# Reading a nanobody interface on a GNAT acetyltransferase

The target is a GNAT family N-acetyltransferase from Pseudomonadota: MSSDRAHPSAASPLPLSPDGRGKGPPAEGSGKGEGDAIHYRDTTPADLPAIDALFRDSFVATFGHLYRPADLAAFLGKFTPEAWAEEFATPGVAIRIAEDAEGLLGYCKIGPVTLPVEPGPPAIELRQLYLDARGKGSGAAQALIDWAVETARAQAAERIVLSVYVDNHRAKRFYARLGFREIGIYHFRVGDHLDEDRLMSLDL

The starting binder is a 116-residue nanobody: EVQLVESGGGLVQAGGSLRLFCAASGFTVSRYYMAWLRQAPGKRREWVALILKLGYTFYADSVKDRFTISRDNAKNTVSLQMNSLKPEDTAIYFCARLGTSSRYLWGQGTQVTVSS

Co-folded model of the target and the binder:
Amino acid sequence: MSSDRAHPSAASPLPLSPDGRGKGPPAEGSGKGEGDAIHYRDTTPADLPAIDALFRDSFVATFGHLYRPADLAAFLGKFTPEAWAEEFATPGVAIRIAEDAEGLLGYCKIGPVTLPVEPGPPAIELRQLYLDARGKGSGAAQALIDWAVETARAQAAERIVLSVYVDNHRAKRFYARLGFREIGIYHFRVGDHLDEDRLMSLDL
Amino acid sequence: EVQLVESGGGLVQAGGSLRLFCAASGFTVSRYYMAWLRQAPGKRREWVALILKLGYTFYADSVKDRFTISRDNAKNTVSLQMNSLKPEDTAIYFCARLGTSSRYLWGQGTQVTVSS
Repeated sequence: MSSDRAHPSAASPLPLSPDGRGKGPPAEGSGKGEGDAIHYRDTTPADLPAIDALFRDSFVATFGHLYRPADLAAFLGKFTPEAWAEEFATPGVAIRIAEDAEGLLGYCKIGPVTLPVEPGPPAIELRQLYLDARGKGSGAAQALIDWAVETARAQAAERIVLSVYVDNHRAKRFYARLGFREIGIYHFRVGDHLDEDRLMSLDL
Repeated sequence: EVQLVESGGGLVQAGGSLRLFCAASGFTVSRYYMAWLRQAPGKRREWVALILKLGYTFYADSVKDRFTISRDNAKNTVSLQMNSLKPEDTAIYFCARLGTSSRYLWGQGTQVTVSS
């Protein structure tokens, strides 16, 4: 379960924080043997189609029931291959993936702050954190967040900020356990539907 | 042993319909993100339709409301129903299993030609 909402970046890198029903650390990971090892690496452009598919699958599984089909279609239609490539090429944007022998288990995307947080110490935005069902309970969510923290510190950031859907209680508990605290409200649009998200911040 | 084999292509008049099939072996289609792509002469390969593990579907704007991707788990196949065909739909159509860069899988494709 991912803790986040993805934001389209077709015209600009507008923020989509992890707002999904992501991690709470959920159920069992993978089996044993050759496919047990989880590998973490930086994303390349060739990875973006699989990342997009995982995003769509996780978003629909977590939030699809909240929206009219037209609103969901309008929202997801902004995540074109060109939009992903443009965001990925933007300075300060980085994507880390978790994968095993069977494929992608999850990813984390960070970038420059676009959320309406108050001015303050330098910050990085956690834009997306999504896991496949096989990645839940595997330690992948924690490893991806550790990467985001390390990367933020390497960029001299003093905070990580995100937004999370108000009723995504599992994600809010996950981020709270990591030290994120709520700092405000953000309104997130899916087509004509307007959701309420909570802004959260982690001091580094 | 892991393969995708497309079939069902052919010549069809504009306004007509055609159904493509993709047979998968060596893996279960419902465990993966499956897609149809196409490549017209002299153009880049472009995505056409996507079906997610949970069965949700997405389409390129150029084919929306005319094409339907579906999956038959019992036969381990993915299909593409193409209606209201236009000459611009002429291309080699590929079935694909999406994956990170080294795990992408696609077949040899099937030719669709739409005559005006």

The site centres on a helical stretch of the target that includes D47, A53, R56, D57, V60 and A61. Nearby lie the strand residues I97, E99 and L104 and the loop residues A101, E102 and D132. The nanobody sets Y33 of CDR1 and much of CDR2 against the helical surface, while CDR3 reaches the strands and the neighbouring loop.

Every structure here is computed, and every statement about binding is inferred from those models, with nothing measured. Residues are numbered sequentially along each chain, without an antibody numbering scheme. Mutations always refer to the binder, and each round builds on the best design so far.

## 1. S101N/R103F

What do an asparagine and a phenylalanine do in CDR3?

Result: Predicted binding is about the same, so the starting design stays.

The binder's R103 forms a salt bridge with target E99 and hydrogen bonds to the backbone of target D100 and A101. F103 gives these up and lies against target A101, E102 and G103. The binder's N101 keeps the backbone hydrogen bond to target D47 and also touches target R41. The pose shifts, bringing binder L50 onto target A53 and binder L98 onto target P49. The new packing may offset the lost polar contacts.

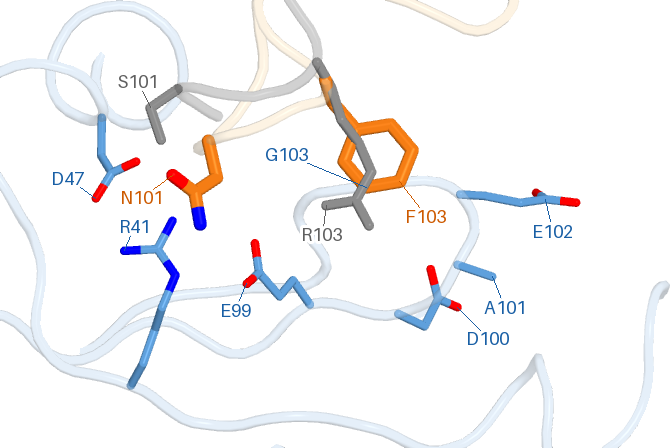
S101N/R103F near target R41, D47 and E99 to G103, with old side chains in gray, new ones in orange and target residues in blue. These views use one predicted model apiece and draw its polar contacts as dashes; the text goes by what most predictions agree on, which may be fewer bonds.

## 2. Y33T/L54K

How does the design respond to threonine in CDR1 and lysine in CDR2?

Result: The pair is predicted to bind far more weakly and is dropped.

In the starting design, binder Y33 rests on target A53, L54 and D57 and hydrogen bonds to D57, while the binder's own L54 covers target A61. The variant has no reliable pose, so its contacts cannot be read. Losing a broad ring and putting a charge beside a nonpolar patch could both hurt, but this round cannot separate them.

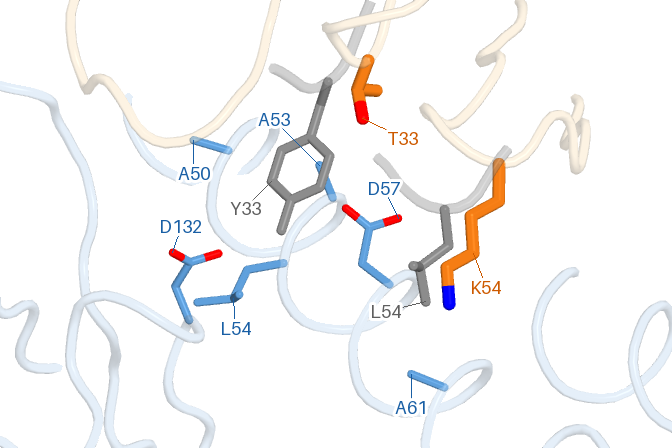
Y33T/L54K beside target A53, L54, D57 and A61.

## 3. S101A/Y104V

What happens with two smaller, nonpolar side chains in CDR3?

Result: This design is predicted to bind more tightly, and both mutations are carried forward.

The binder's A101 keeps the hydrogen bond to target D47, which runs through the backbone and needs no serine hydroxyl. It also gains contact with target A46, a natural partner for a methyl group, and binder L50 settles onto target A53. Neither tyrosine nor valine at binder position 104 touches the target consistently. The visible gains are elsewhere, but an indirect effect of V104 remains possible, so the credit goes to the pair.

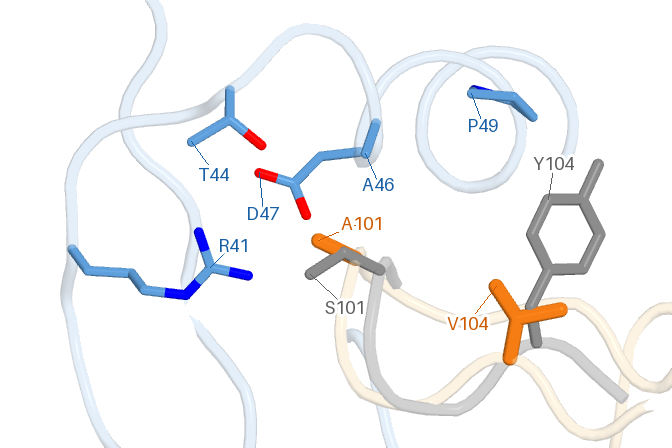
S101A/Y104V with target R41, T44, A46, D47 and P49.

## 4. G99M

What does a methionine do in place of the glycine in CDR3?

Result: The model predicts weaker binding, and the glycine stays.

Binder G99 only grazes target A46 and A50. M99 reaches target E102 and G103, and binder T100 gains packing against target E99. However, binder R103 loses its salt bridge to E99, along with its hydrogen bond and packing at target A101. The added side chain seems to disturb how the loop sits, costing more than it brings.

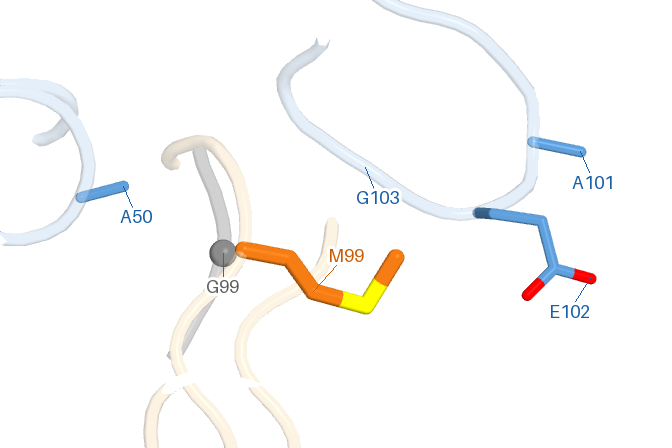
G99M near target A50, A101, E102 and G103.

## 5. L54M

How does methionine compare with leucine at this CDR2 position?

Result: Tighter binding is predicted, and M54 joins the best design so far.

The binder's leucine lies against target A61, whereas the methionine lies against target D57. Methionine is similarly nonpolar but unbranched and more flexible, which may help it follow the helix surface. The exchange of contacts does not explain the gain by itself.

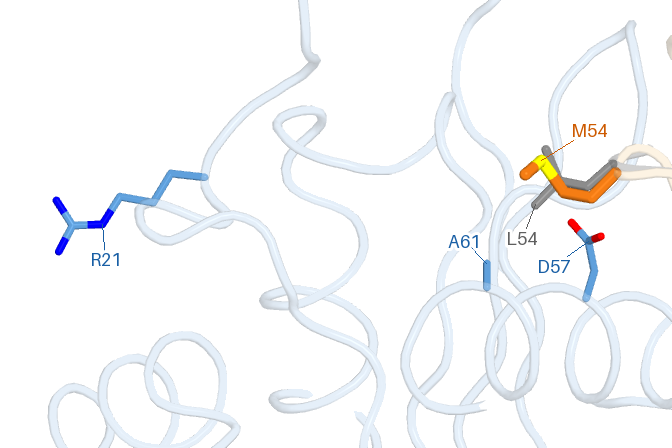
L54M with target R21, D57 and A61.

## 6. G99M

How does G99M behave now that the binder carries M54?

Result: It is predicted to bind far more weakly, so it is set aside.

Binder G99 skims target A50, and M99 again reaches target E102. Binder Y33 gains a hydrogen bond to target D132, and binder T100 gains packing on target E99. These contacts do not account for the drop, and they show that adding contacts need not improve a design.

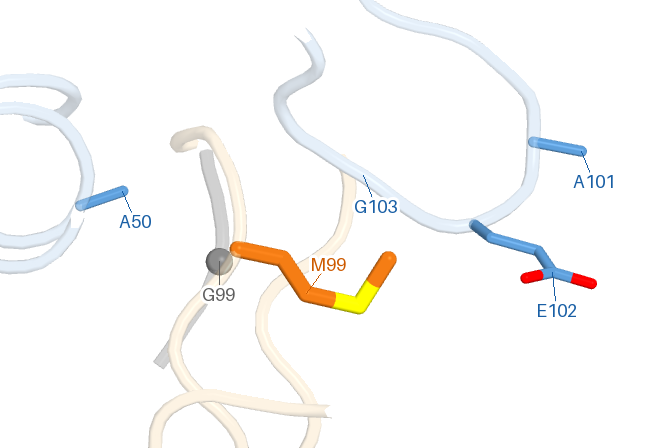
G99M in the M54 design, near target A50, A101, E102 and G103.

## 7. Y32L/L50F

What follows from removing an aromatic ring in CDR1 and adding one in CDR2?

Result: Predicted binding is much weaker, and neither mutation is kept.

Binder Y32 has only a glancing contact with target E102, while binder L50 sits against target A53. No dependable pose emerges for the variant. A rigid phenyl ring may crowd the helix, or Y32 may help support the binder's own loops, but neither idea is tested alone.

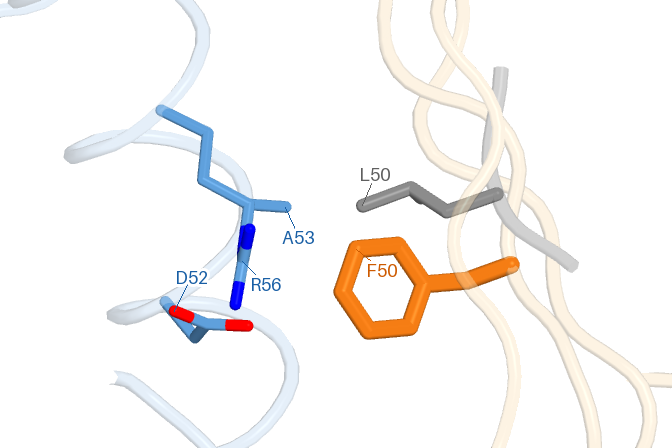
The L50F mutation beside target D52, A53 and R56.

## 8. Y33V

What does valine do in place of the tyrosine in CDR1?

Result: The variant is predicted to bind far more weakly, and Y33 stays.

Binder Y33 spans target A53, L54 and D57. With valine, the model cannot place the binder with confidence. This is a single mutation, so the loss belongs to position 33. A short, branched side chain probably cannot cover the same stretch of helix.

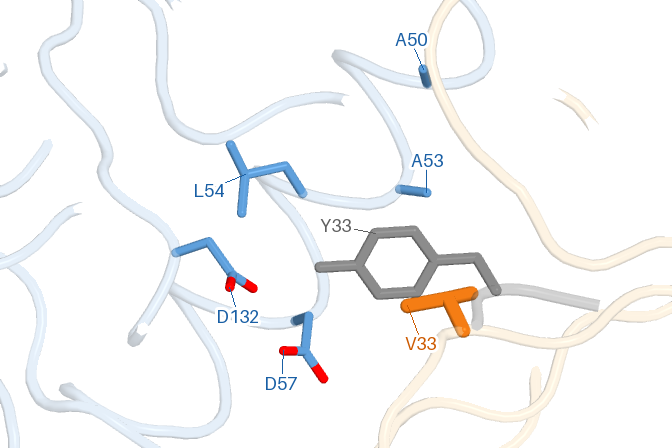
Y33V facing target A50, A53, L54, D57 and D132.

## 9. G99M/A101Y

How do methionine and tyrosine work together in CDR3?

Result: Binding is expected to be much weaker, and the pair is discarded.

Before the change, binder G99 sits lightly against target A50 and the backbone of binder A101 hydrogen bonds to target D47. Afterwards there is no reliable pose. G99M alone already does poorly in this design, so the round says little about tyrosine at 101.

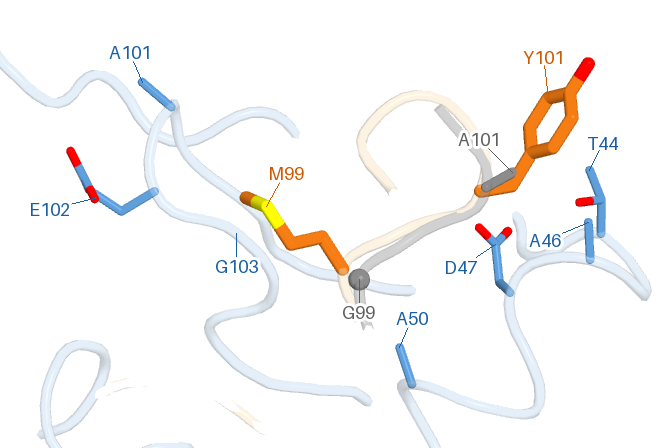
G99M/A101Y with target A46, D47, A50 and A101 to G103.

## 10. G99I

What about a branched side chain at position 99?

Result: Isoleucine is also predicted to bind far more weakly than glycine, which remains.

The slight contact between binder G99 and target A50 gives way to a complex the model cannot settle. Taken with the methionine rounds, this suggests that the position has little room, or that CDR3 needs the backbone freedom of glycine.

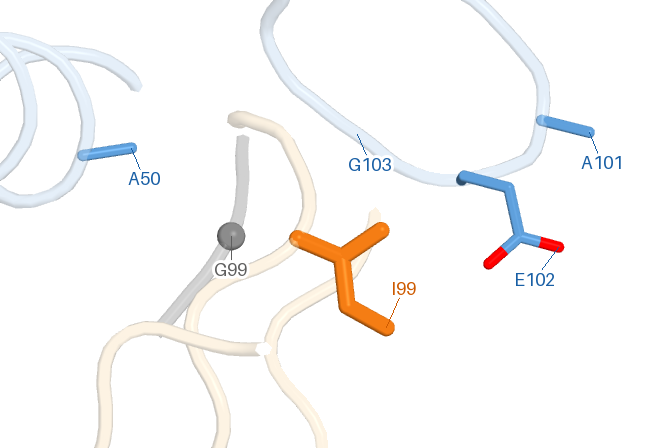
G99I near target A50, A101, E102 and G103.

## 11. Y33I/T100W

What happens with isoleucine in CDR1 and tryptophan in CDR3?

Result: The prediction is for much weaker binding, and both are left behind.

Binder Y33 covers the target's helix, while binder T100 nestles against target I97 and L104 and hydrogen bonds to target E99. The variant yields no trustworthy pose. Tryptophan may be too large for threonine's place, but losing Y33 could be enough to explain the outcome.

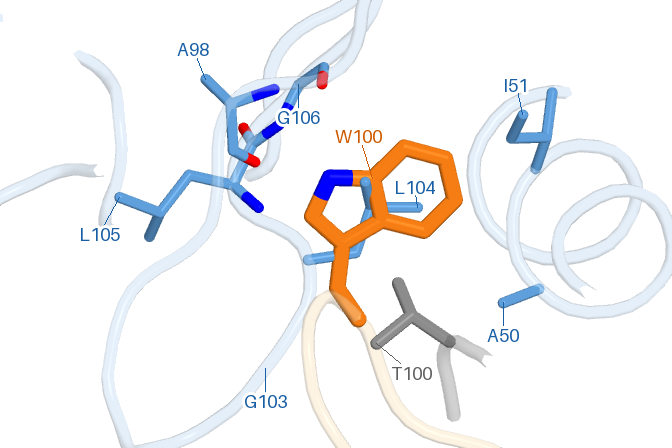
T100W, with the variant laid onto the earlier design's pose, near target A50, I51, A98 and G103 to G106.

## 12. L52I

What changes when a CDR2 leucine becomes its isomer?

Result: The design is predicted to bind more tightly, and I52 is carried forward.

Binder L52 touches target A53, R56 and D57, and I52 keeps only R56 and D57. The gains appear around it: the backbones of binder K53 and M54 now hydrogen bond to target D57, and binder Y33 hydrogen bonds to target D132. Moving the side chain's branch closer to the backbone may let CDR2 seat better around D57.

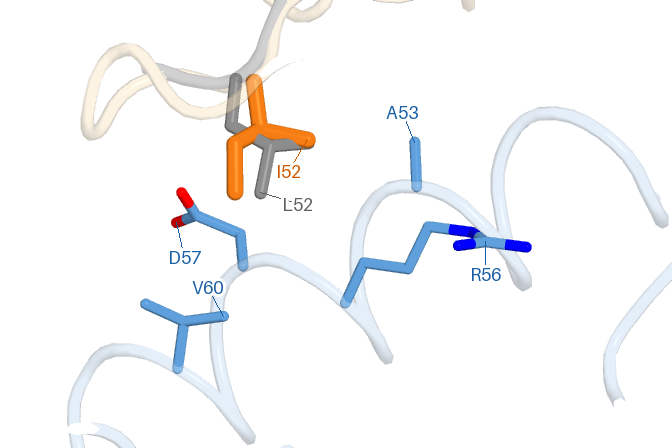
L52I against target A53, R56, D57 and V60.

## 13. Y33H/I52Y

How do histidine at 33 and tyrosine at 52 fare?

Result: Together they are predicted to bind far more weakly, and neither is adopted.

Binder Y33 packs along the helix and bonds to target D132, while binder I52 lies against target R56 and D57. The variant's placement is uncertain. Histidine has a shorter reach than tyrosine, and a large ring at 52 could crowd D57, so either may contribute.

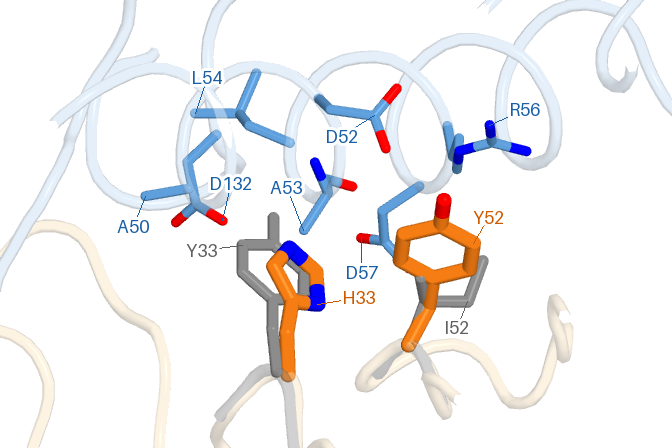
Y33H/I52Y, laid onto the earlier design's pose, near target A53, L54, R56, D57 and D132.

## 14. Y33L

What does leucine alone do at position 33?

Result: Predicted binding falls sharply, so the tyrosine is retained.

Binder Y33 contacts target A53, L54 and D57 and hydrogen bonds to D132, while the leucine variant finds no convincing pose. Leucine offers neither a flat ring nor a hydroxyl. As with valine, being hydrophobic appears to be insufficient here.

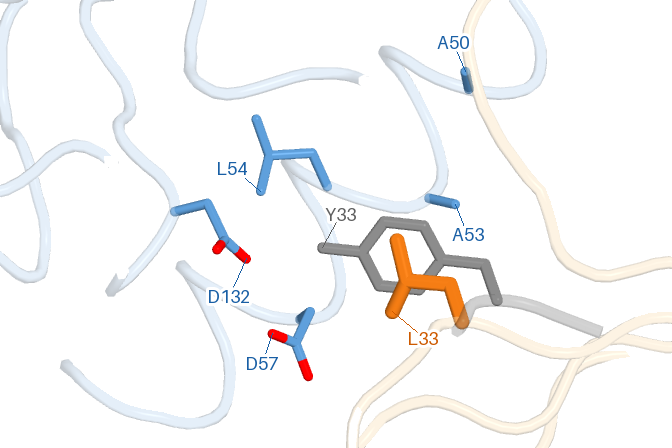
Y33L facing target A50, A53, L54, D57 and D132.

## 15. T100H

How does histidine compare with threonine in CDR3?

Result: Histidine is predicted to bind much more weakly, and T100 stays.

Binder T100 does two jobs, packing against target I97 and L104 and hydrogen bonding to target E99. With H100, the model gives no firm pose. Histidine can also form hydrogen bonds, so size and shape are the likelier problem, which would fit the tryptophan variant too.

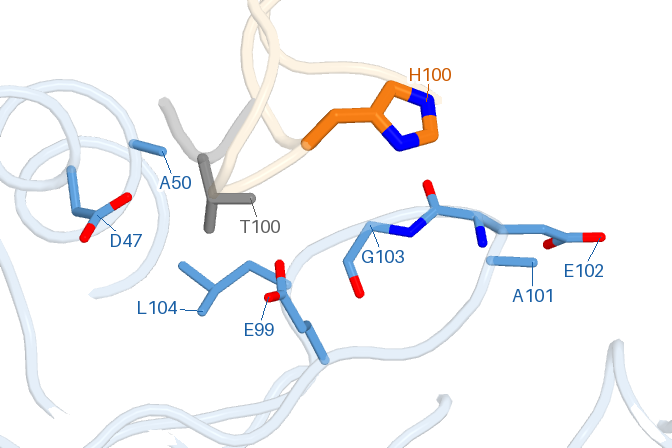
T100H, laid onto the earlier design's pose, near target D47, A50, E99 and L104.

## 16. M54K

What does a positive charge do at position 54?

Result: Far weaker binding is predicted, and the methionine is kept.

In the best design so far, binder M54 lies on target V60 and A61, with its backbone bonded to target D57. The lysine variant has no reliable pose. Although D57 is acidic, the side chain here faces nonpolar residues, which probably explains why leucine and methionine suit it better.

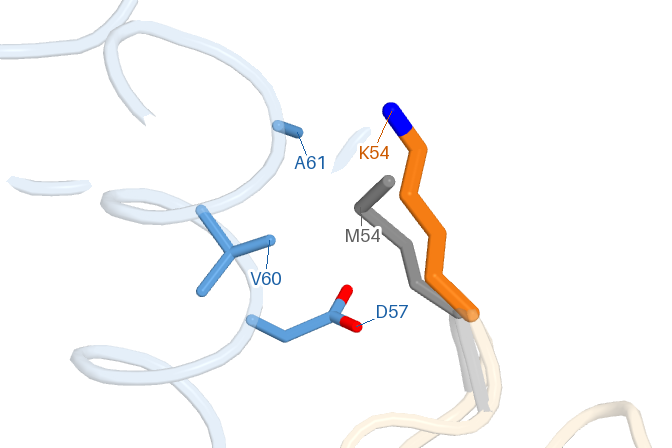
M54K, laid onto the earlier design's pose, beside target D57, V60 and A61.

## 17. Y56R/L98Y

What do arginine in CDR2 and tyrosine in CDR3 bring?

Result: This variant is predicted to bind far more weakly and is not taken further.

Binder Y56 rests on target V60, and binder L98 just brushes target P49 and A53. After the change, the binder cannot be placed confidently. Arginine may be a poor partner for valine and tyrosine may crowd the helix, but their effects cannot be told apart.

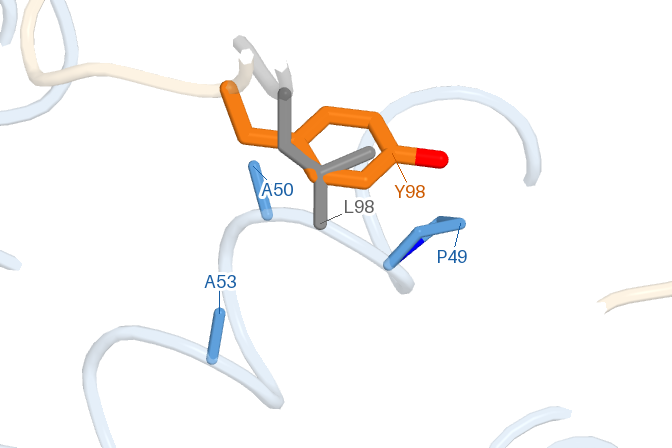
L98Y, with the variant laid onto the earlier design's pose, near target P49, A50 and A53.

## 18. L50R

What happens with arginine at position 50 in CDR2?

Result: The design is predicted to bind much more weakly, so L50 remains.

Binder L50 packs against target A53. R50 instead forms a salt bridge with target D52, but it also comes close to the positively charged target R56, and binder T100 loses its contact with target I97. Repulsion and lost packing seem to outweigh the new salt bridge.

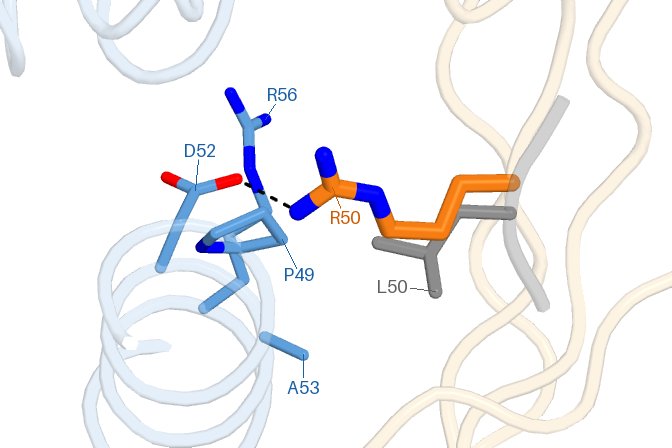
L50R among target P49, D52, A53 and R56.

## The final design

The best design overall comes from round 12 and carries L52I/L54M/S101A/Y104V: EVQLVESGGGLVQAGGSLRLFCAASGFTVSRYYMAWLRQAPGKRREWVALIIKMGYTFYADSVKDRFTISRDNAKNTVSLQMNSLKPEDTAIYFCARLGTASRVLWGQGTQVTVSS

It is predicted to bind far more tightly than the starting nanobody, and its modelled interface is confident.

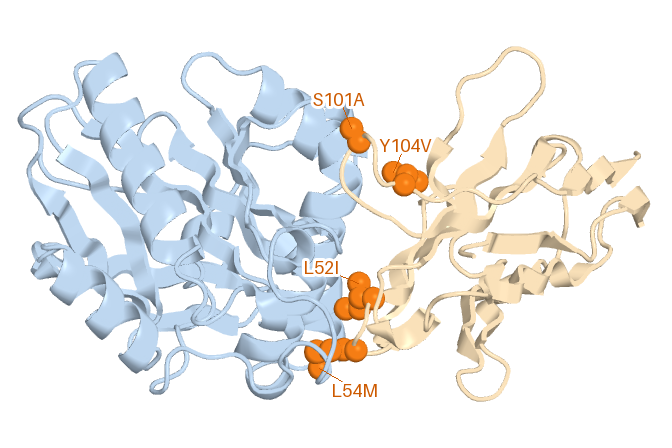
The final complex, with the target in pale blue, the binder in pale orange and the side chains that differ from the start as orange spheres.

## What this target wants

Along the helical face, the predictions favor tyrosine at binder position 33, covering target A53, L54 and D57 and hydrogen bonding to D132. They also favor medium-sized nonpolar side chains in CDR2: L50 on target A53, I52 on target R56 and D57, and M54 on target V60 and A61. The backbones of binder K53 and M54 bond to target D57, and K53 forms a salt bridge with target D132. Binder W47, Y56 and F58 add aromatic packing, though none is tested alone.

In CDR3, the predictions favor glycine at 99 and a compact threonine at 100, which meets target I97, L104 and E99. Alanine at 101, introduced together with V104, touches target A46 and keeps the backbone bond to D47. Binder R103 pairs with target E99, although a variant carrying F103 and N101 is predicted to bind about as well as the start.

The predictions argue against replacing Y33 with an aliphatic residue, adding bulk at 99 or 100, and placing a positive charge at 50 or 54. Even beside the target's acidic residues, those two CDR2 positions do better with nonpolar side chains.